Shaping a nanobody against a DUF4130 domain-containing protein

The surface considered here is a largely helical patch of a DUF4130 domain-containing protein, where aromatic side chains lie among positively charged ones and a short loop runs alongside. The binder is a nanobody of 119 residues, with binding loops CDR1, CDR2 and CDR3. All structures and effects on binding come from computation, not from experiment.

Target sequence: MIVYLYDGSFEGLLTAIYQAYYQKQKPDQILHQQEFEPSLFCQPFFIETDPVKFQKVYKAIAEKISTNALNNVFYAFLSETQGVGTLIYHYLRLGWQKGGEIDGHLSDQRVMEIQRLVQKVAGERHRMLGLLRFKELKGGLYYASFEPDYNIVALMAPHFTKRLSDQNWIIHDWKRKLAALYNRQEWLVTPLDPPKEVLLEENEGFFQDLWCQYFSSVAISGRINPRLQRQYMPVRYWRHLIEKGPENKKA

Starting nanobody: EVQLLESGGGLVQPGGSLRLSCAASGRTNDIISTAWFRQAPGKERELVSEINLFETEKYADSVKGRFTISRDNSKNTLYLQMNSLKPEDTAVYYCNAKLEWDDQSYNYWGQGTLVTVSS

This is the structural model for those sequences.
């Protein structure tokens, strides 16, 4: 059994898919490295993330299949379902053959499973937009935390840039230790450990320091600090895909 | 299940140019890569250039900078632009398409087109 391993990023996944067509030995599975359990019957190959190969696959999905297929692949990836890398690989293999008609093949198990994951991710995003609770911290910073089943914090950010456009806010996925930050002009996603058991107001200094680290301003109105930008910036294609996705074109 | 038809071969002087074409018909949606190969008299068939599903191009060292592969997906046609031709480029040029169907790989070949480079 041949297994391709990727680093867990979307870019790494699409790089592994590129390699499946470039290598002599095709993978039976494409797994996140954290999913892999070593076995005498499995031969793993770690695929190093390559931005050029990622971009080629990303472009090919959009041009040879559809932008809808690209969005579906991204949403399915965000489900973080076990084995989703292998499912996306097989869905795309069908997609190269069917082109833009792929998502009309609703009886195909690969299409059905992708659609089911997309619906679960989109559904949780929708519910959390209404359930998320913000607390106001000192200095007019709004903070919300939650523990979603799916990786939806980045998908939620554009909604709140419109609804709370005049507020500085943080949306914090405690389960993934991942946060979206908004400074009234732009938003970003960064790793962020959950606060300790202490009261949230006791952590206000921590959040203000974090804010200044990313946004170059004590007044929480500045732009992202260029010196730190390289360390914490989301990948350009993630932000573009989210901002131009179906949910944001309705605004 | 794919048919490949080459054209554009002929006689040309050293330093000249030719453009080869390969028209594909049949199950063209299953093609995952296309390539040009050549075979000189008494020699083994060798890869000249390849373009894959993701439009990544490969060239043999002997032709880099002189030959350009391209593909028109709307016409299902593969091209090879050959510039600065040398006598060593004299060969029969074959179009190749690799297809993937039901986890199997299939290779299809054209009949070839002769390129002769001589004074």
């Amino acid at each position: 059994m041949i297994v391709y391993l990727y680093d867990g990023s979307f870019e790494g996944l699409l790089t592994a898919i590129y390699q499946a067509y470039y290598q002599k030995q095709k993978p039976d599975q494409i797994l996140h490295q954290q999913e892999f359990e070593p076995s005498l019957f499995c031969q793993p190959f770690f695929i190093e993330t390559d931005p050029v190969k990622f971009q080629k696959v990303y472009k090919a999905i959009a041009e040879k299949i559809s932008t809808n297929a690209l969005n579906n692949v991204f949403y399915a990836f965000l489900s973080e379902t076990q084995g989703v890398g292998t499912l996306i690989y097989h869905y795309l293999r069908l997609g190269w053959q069917k082109g833009g008609e792929i998502d009309g093949h609703l009886s195909d198990q690969r299409v059905m499973e992708i659609q089911r994951l997309v619906q679960k991710v989109a559904g949780e995003r929708h519910r959390m937009l209404g359930l998320l609770r913000f607390k106001e911290l000192k200095g007019g910073l709004y903070y919300a935390s939650f523990e979603p089943d799916y990786n939806i914090v980045a998908l939620m950010a554009p909604h709140f840039t419109k609804r709370l456009s005049d507020q500085n806010w943080i949306i914090h996925d405690w389960k993934r230790k991942l946060a979206a930050l908004y400074n009234r002009q732009e938003w970003l996603v960064t790793p962020l450990d959950p606060p300790k058991e202490v009261l949230l107001e006791e952590n206000e200094g921590f959040f203000q320091d974090l804010w200044c680290q990313y946004f170059s301003s004590v007044a929480i109105s500045g732009r992202i600090n260029p010196r730190l930008q390289r360390q914490y910036m989301p990948v350009r294609y993630w932000r573009h895909l989210i901002e131009k996705g179906p949910e944001n074109k309705k605004a | 299940e794919v048919q490949l038809l080459e054209s554009g071969g002929g006689l040309v002087q050293p330093g000249g140019s030719l453009r080869l074409s390969c028209a594909a018909s049949g199950r063209t949606n299953d093609i995952i890569s296309t390539a040009w190969f050549r075979q000189a008299p008494g020699k083994e068939r060798e890869l000249v250039s390849e373009i894959n599903l993701f439009e990544t191009e490969k060239y043999a060292d002997s032709v880099k900078g002189r030959f350009t592969i391209s593909r028109d997906n709307s016409k299902n046609t593969l091209y090879l632009q050959m510039n600065s031709l040398k006598p060593e480029d004299t060969a029969v040029y074959y179009c190749n398409a690799k297809l993937e169907w039901d986890d199997q790989s299939y290779n299809y070949w054209g009949q070839g087109t002769l390129v002769t480079v001589s004074s």

Residues are numbered sequentially along each chain, not by an antibody convention. Every replacement is made in the binder, on the best design so far, called the current lead. The starting nanobody holds that role at first, although modelling cannot place it reliably on the target.

The first design combines Asn52Gly, Leu53Phe and Thr56Asp in CDR2, and predicted affinity rises sharply. The binder now settles into a definite position. Its Phe53 rests against the target's Tyr21, Tyr22, Lys64 and Trp96, with a backbone hydrogen bond to Tyr22. Its Asp56 hydrogen-bonds to the target's Tyr18 and Tyr22 and lies against Tyr22 and Lys56, while Gly52 only grazes Tyr22. A phenyl ring suits aromatic neighbours, and a carboxylate readily accepts hydrogen bonds from tyrosines, but this comparison cannot divide the credit. All three replacements pass into the new lead.

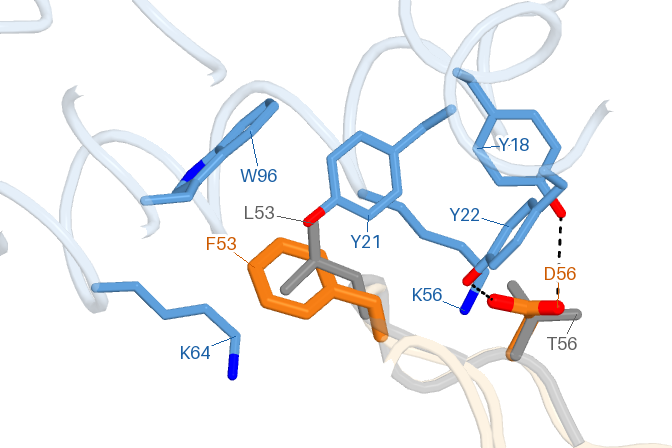
Leu53Phe and Thr56Asp near the target's Tyr18, Tyr21, Tyr22, Lys56, Lys64 and Trp96, with old side chains in gray, new ones in orange and target residues in blue. These views use one predicted model apiece and draw its polar contacts as dashes; a bond that most other predictions lack is treated as absent in the text.

With Phe53Ile, the modelled interface is far worse than that of the current lead. Isoleucine keeps the backbone hydrogen bond and still meets the target's Tyr21 and Trp96, but no longer packs against Tyr22 or Lys64. New contacts from the binder's Trp101 to the target's Tyr22 and Lys24 do not compensate. A short, branched side chain probably fits this surface less well than a flat ring, and Phe53 stays.

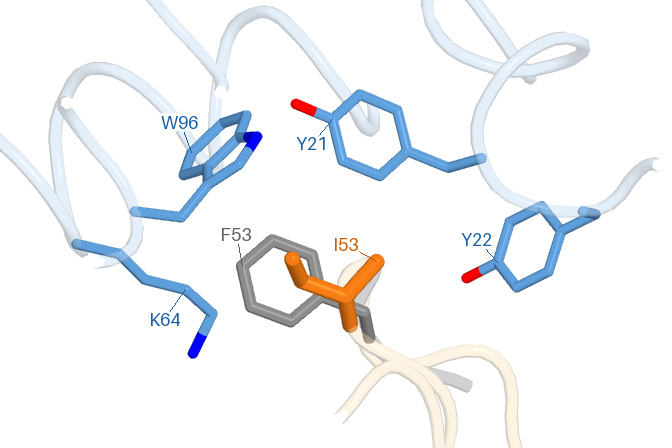
Phe53Ile beside the target's Tyr21, Tyr22, Lys64 and Trp96.

The Phe54Tyr variant is predicted to bind much more weakly. In the lead, Phe54 of CDR2 nestles among the target's Tyr18, Tyr21, Tyr22, Lys56, Val57, Ala60 and Trp96, and its backbone hydrogen-bonds to Tyr22. With tyrosine there, no dependable binding arrangement emerges. The only addition is a hydroxyl, which suggests that this largely nonpolar pocket lacks either room or a partner for it.

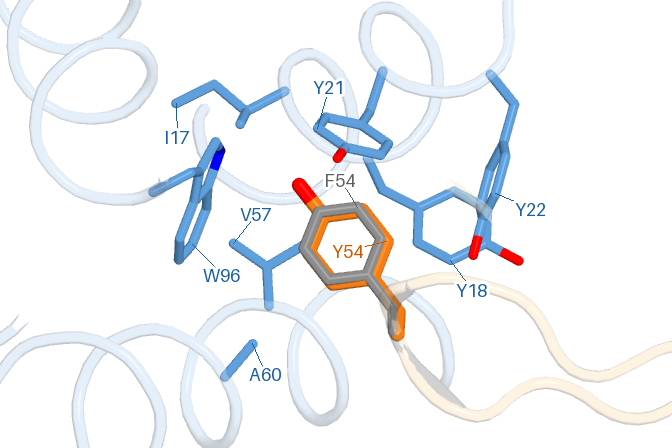
Phe54Tyr among the target's Ile17, Tyr18, Tyr21, Tyr22, Val57, Ala60 and Trp96.

Compared with the current lead, a binder carrying Ile32Phe, Phe54Leu and Asp103Val shows a large loss of predicted affinity. It too has no well-defined position. Ile32 of CDR1 lies against the target's Tyr21 in the lead, while Asp103 of CDR3 has no lasting partner. Leucine may underfill the Phe54 pocket, or the new ring at 32 may crowd Tyr21, but the effects cannot be separated.

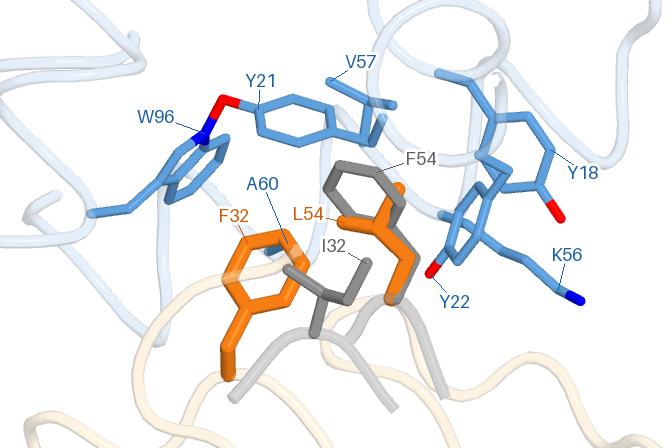
Phe54Leu and Ile32Phe with the target's Tyr18, Tyr21, Tyr22, Lys56, Val57, Ala60 and Trp96.

When Asp30Thr, Phe53Val and Glu100Trp enter together, computed affinity falls steeply. The model again cannot place the binder with confidence. This design alters a faint contact between CDR1 and the target's Gln97, removes the ring at 53, and eliminates the charge through which Glu100 of CDR3 pairs with the target's Arg93. Valine's small size fits the earlier result with isoleucine, though any of the three could contribute.

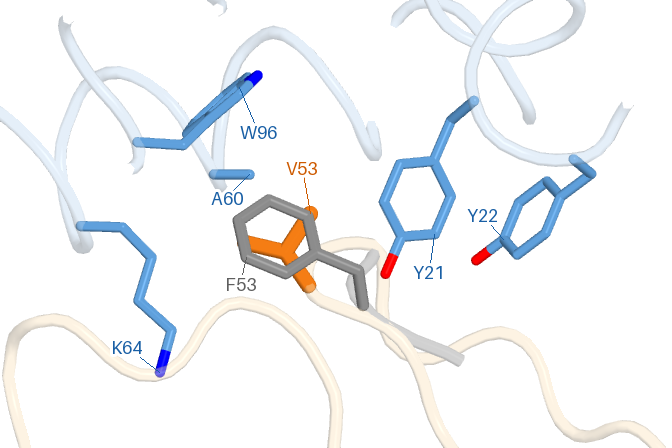
Phe53Val near the target's Tyr21, Tyr22, Ala60, Lys64 and Trp96.

For Asp56Ser, the interface is expected to be much poorer than the lead's. Aspartate links the target's Tyr18 and Tyr22 through hydrogen bonds, whereas the serine variant finds no reliable placement. Serine is polar but shorter and uncharged, so it probably cannot serve both tyrosines as a carboxylate does. Asp56 is kept.

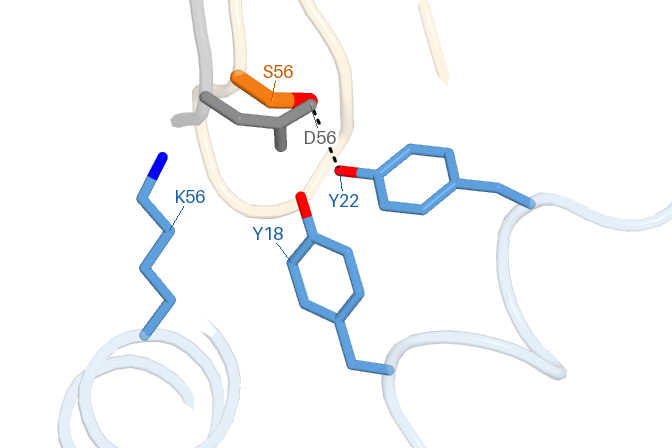
Asp56Ser next to the target's Tyr18, Tyr22 and Lys56.

The Asp30Gly variant binds better in the prediction. Aspartate at this CDR1 position only brushes the target's Gln97, and glycine makes no consistent contact; the binder's Asp56 also stops packing against the target's Lys56. These contacts do not explain the gain, although glycine might let the loop adopt a more comfortable shape. The design becomes the current lead.

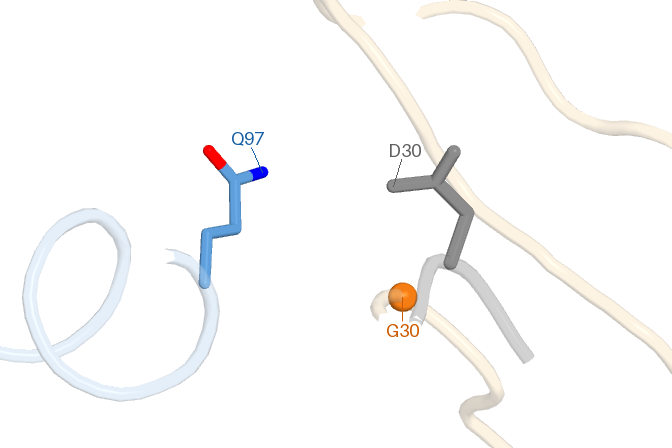
Asp30Gly and the target's Gln97.

Against this new lead, Phe53Ile brings a loss of predicted affinity. Isoleucine here touches the same target residues as phenylalanine, namely Tyr21, Lys64 and Trp96, but its backbone hydrogen-bonds to Tyr21 instead of Tyr22 and Lys64. The binder's Phe54 loses its own backbone bond to Tyr22, and a new salt bridge from Asp56 to the target's Lys56 does not restore the balance. The ring may therefore help to seat the loop as well as cover the surface.

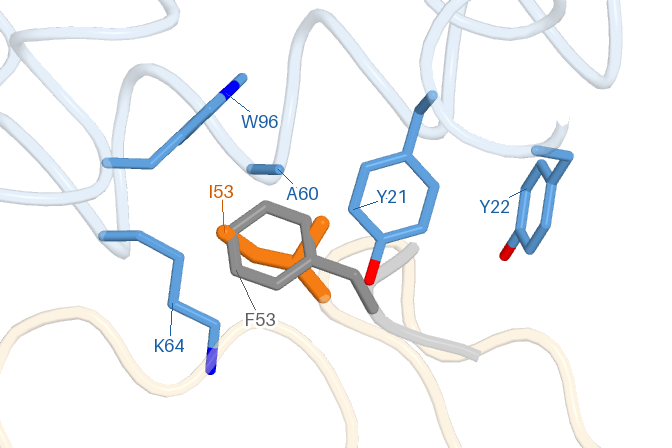
Phe53Ile with the target's Tyr21, Tyr22, Ala60, Lys64 and Trp96.

Putting Asn29Phe, Phe53Ile and Asp102Gly into the lead lowers modelled affinity greatly. Phe29 skims the target's Gln97, as asparagine does, and also Glu101, while Gly102 comes just within reach of Gln97. Ile53 retains only its packing against Tyr21 and Trp96, and the binder's Phe54 loses hold of Tyr22. Bonds gained from Ile32 to the target's Tyr21 and from Asp56 to its Lys56 are not enough. The drop exceeds that for Phe53Ile alone, so the other replacements probably add to the cost.

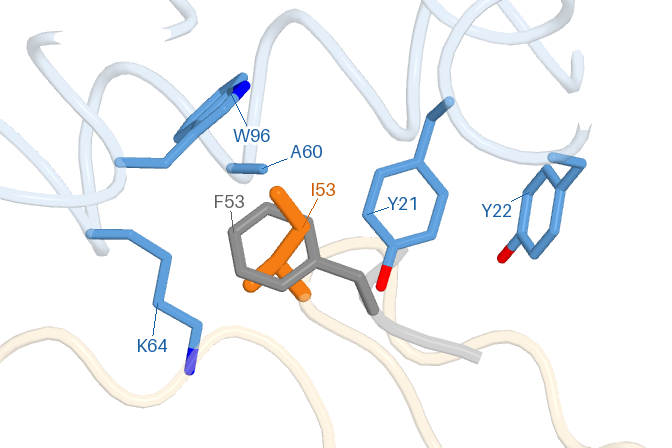
Phe53Ile shown against the target's Tyr21, Tyr22, Ala60, Lys64 and Trp96.

Phe54Tyr, now in the Gly30 background, gives a computed interface far inferior to the current lead's. Phenylalanine occupies the same pocket as before, and tyrosine once more leaves the binder without a settled position. The repetition supports the inference that the pocket does not accommodate a hydroxyl.

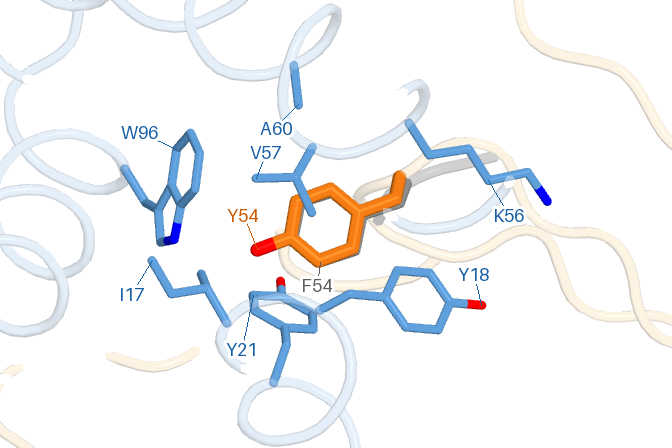
Phe54Tyr among the target's Ile17, Tyr18, Tyr21, Lys56, Val57, Ala60 and Trp96.

The variant with Ile32Val, Phe53Met and Asp103Arg is predicted to bind worse. Val32 exchanges packing against the target's Tyr21 for a backbone hydrogen bond. Met53 reaches Tyr21, Lys64 and Trp96 but lacks the backbone bonds of Phe53. Arg103 gives up a light contact with the target's Arg93, and the binder's Glu100 loses its salt bridge to that residue, possibly because of the added positive charge. Gly30 gains a backbone bond to the target's Trp96 and Asp56 a salt bridge to Lys56, yet the combination falls short, with no single cause established.

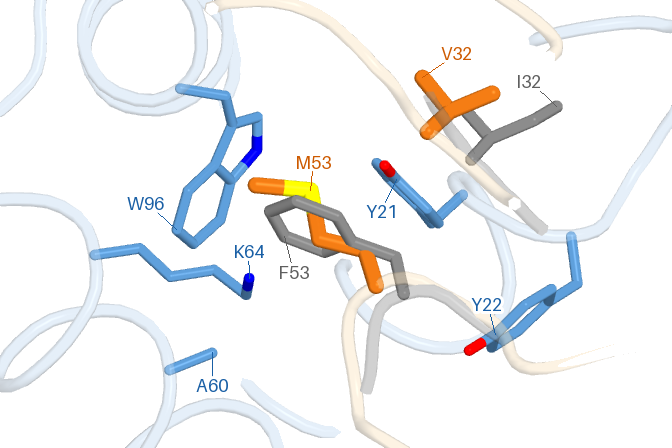
Phe53Met and Ile32Val near the target's Tyr21, Tyr22, Ala60, Lys64 and Trp96.

Relative to the current lead, the binder carrying Gly52Trp loses predicted affinity. Tryptophan presses against the target's Tyr22, which glycine scarcely reaches, and smaller contacts appear with Gln97 and Lys56. However, the binder's Asp56 stops packing against Tyr22, its Glu100 parts from the target's Arg93, and its Glu55 approaches the like-charged Glu63 of the target. The bulky ring seems to win its contact by disturbing the surrounding fit, so Gly52 remains.

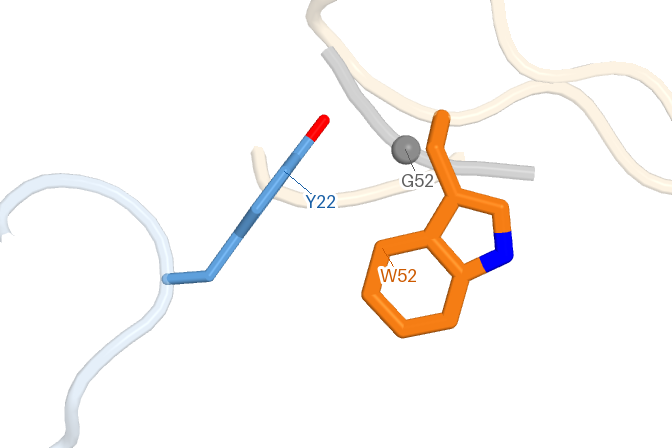
Gly52Trp beside the target's Tyr22.

When Asp103Glu goes into the binder, expected affinity holds about level. Aspartate is only marginally in touch with the target's Arg93, and glutamate has no steady partner, although the binder's Asp56 regains its packing against the target's Lys56. A swap that preserves charge at the rim plausibly matters little, and the lead keeps Asp103.

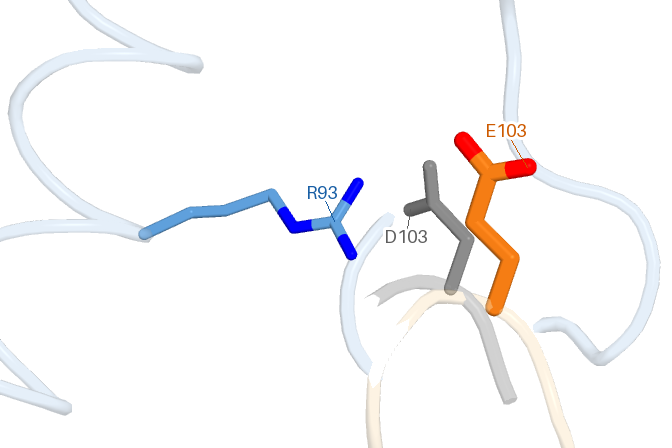
Asp103Glu and the target's Arg93.

With Ile31Leu, the modelled interface is better than that of the current lead. Isoleucine at this CDR1 position hardly meets the target's Tyr21, whereas the leucine residue forms a backbone hydrogen bond to it. The binder's Asp56 also rests against the target's Lys56 again. Leucine branches farther from the main chain than isoleucine, which may free the backbone to make the new bond. Leu31 is carried forward.

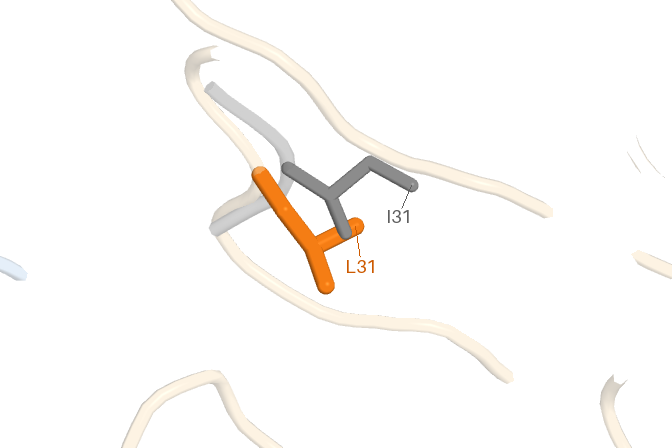
Ile31Leu, with no target residue close enough to be drawn.

In this lead, the Asp56Ser variant is predicted to bind far less well. Serine keeps a hydrogen bond to the target's Tyr18 but loses the one to Tyr22, along with the packing against Tyr22 and Lys56. Salt bridges from the binder's Glu55 to the target's Lys64 and from Asp103 to Arg93 also disappear. By engaging both tyrosines, aspartate appears to steady the wider interface, and it is retained.

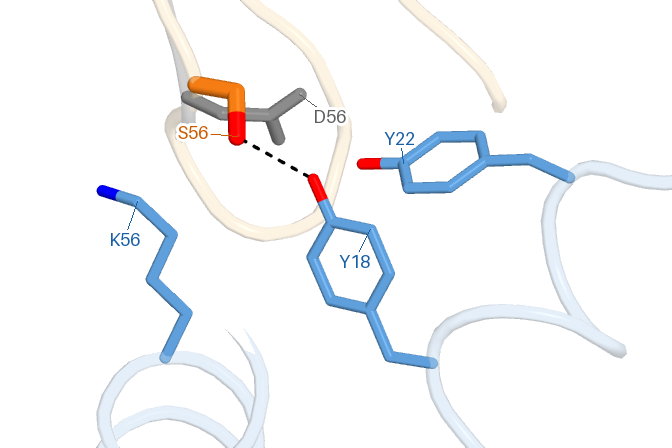
Asp56Ser alongside the target's Tyr18, Tyr22 and Lys56.

The best design overall carries Asp30Gly, Ile31Leu, Asn52Gly, Leu53Phe and Thr56Asp. Its interface is modelled with confidence, and its predicted binding is far better than that of the starting nanobody.

Its sequence: EVQLLESGGGLVQPGGSLRLSCAASGRTNGLISTAWFRQAPGKERELVSEIGFFEDEKYADSVKGRFTISRDNSKNTLYLQMNSLKPEDTAVYYCNAKLEWDDQSYNYWGQGTLVTVSS

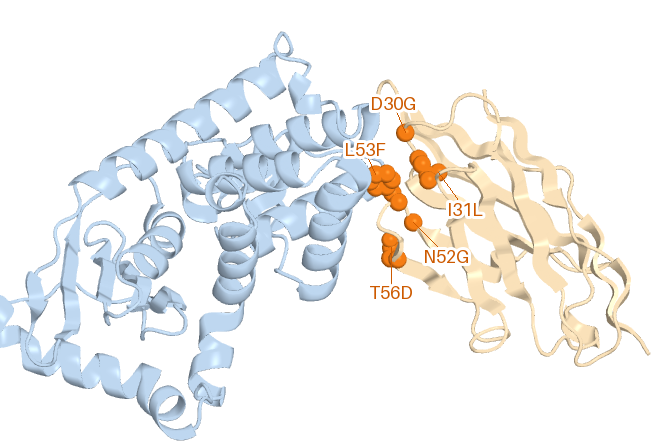
The whole final complex, with the target in pale blue, the binder in pale orange and side chains that differ from the start as orange spheres.

The predictions favor a binder whose CDR2 grips the target's aromatic cluster of Tyr18, Tyr21, Tyr22 and Trp96. They call for phenylalanine at 54 in the pocket shared with Val57 and Ala60, phenylalanine at 53 across Tyr21, Lys64 and Trp96, and aspartate at 56 to hydrogen-bond with Tyr18 and Tyr22. In CDR1, glycine at 30 and leucine at 31 are preferred, with Ile32 resting against Tyr21 and Tyr22. Acidic side chains complement the basic rim, where the binder's Glu55, Glu100 and Asp103 pair with the target's Lys64, Lys26 and Arg93, respectively, although none is shown to be essential and the framework's Arg71 remains close to the like-charged Lys64. The computed results argue against a hydroxyl on the ring at 54, an aliphatic substitute at 53, a short neutral side chain at 56, and bulk in place of Gly52.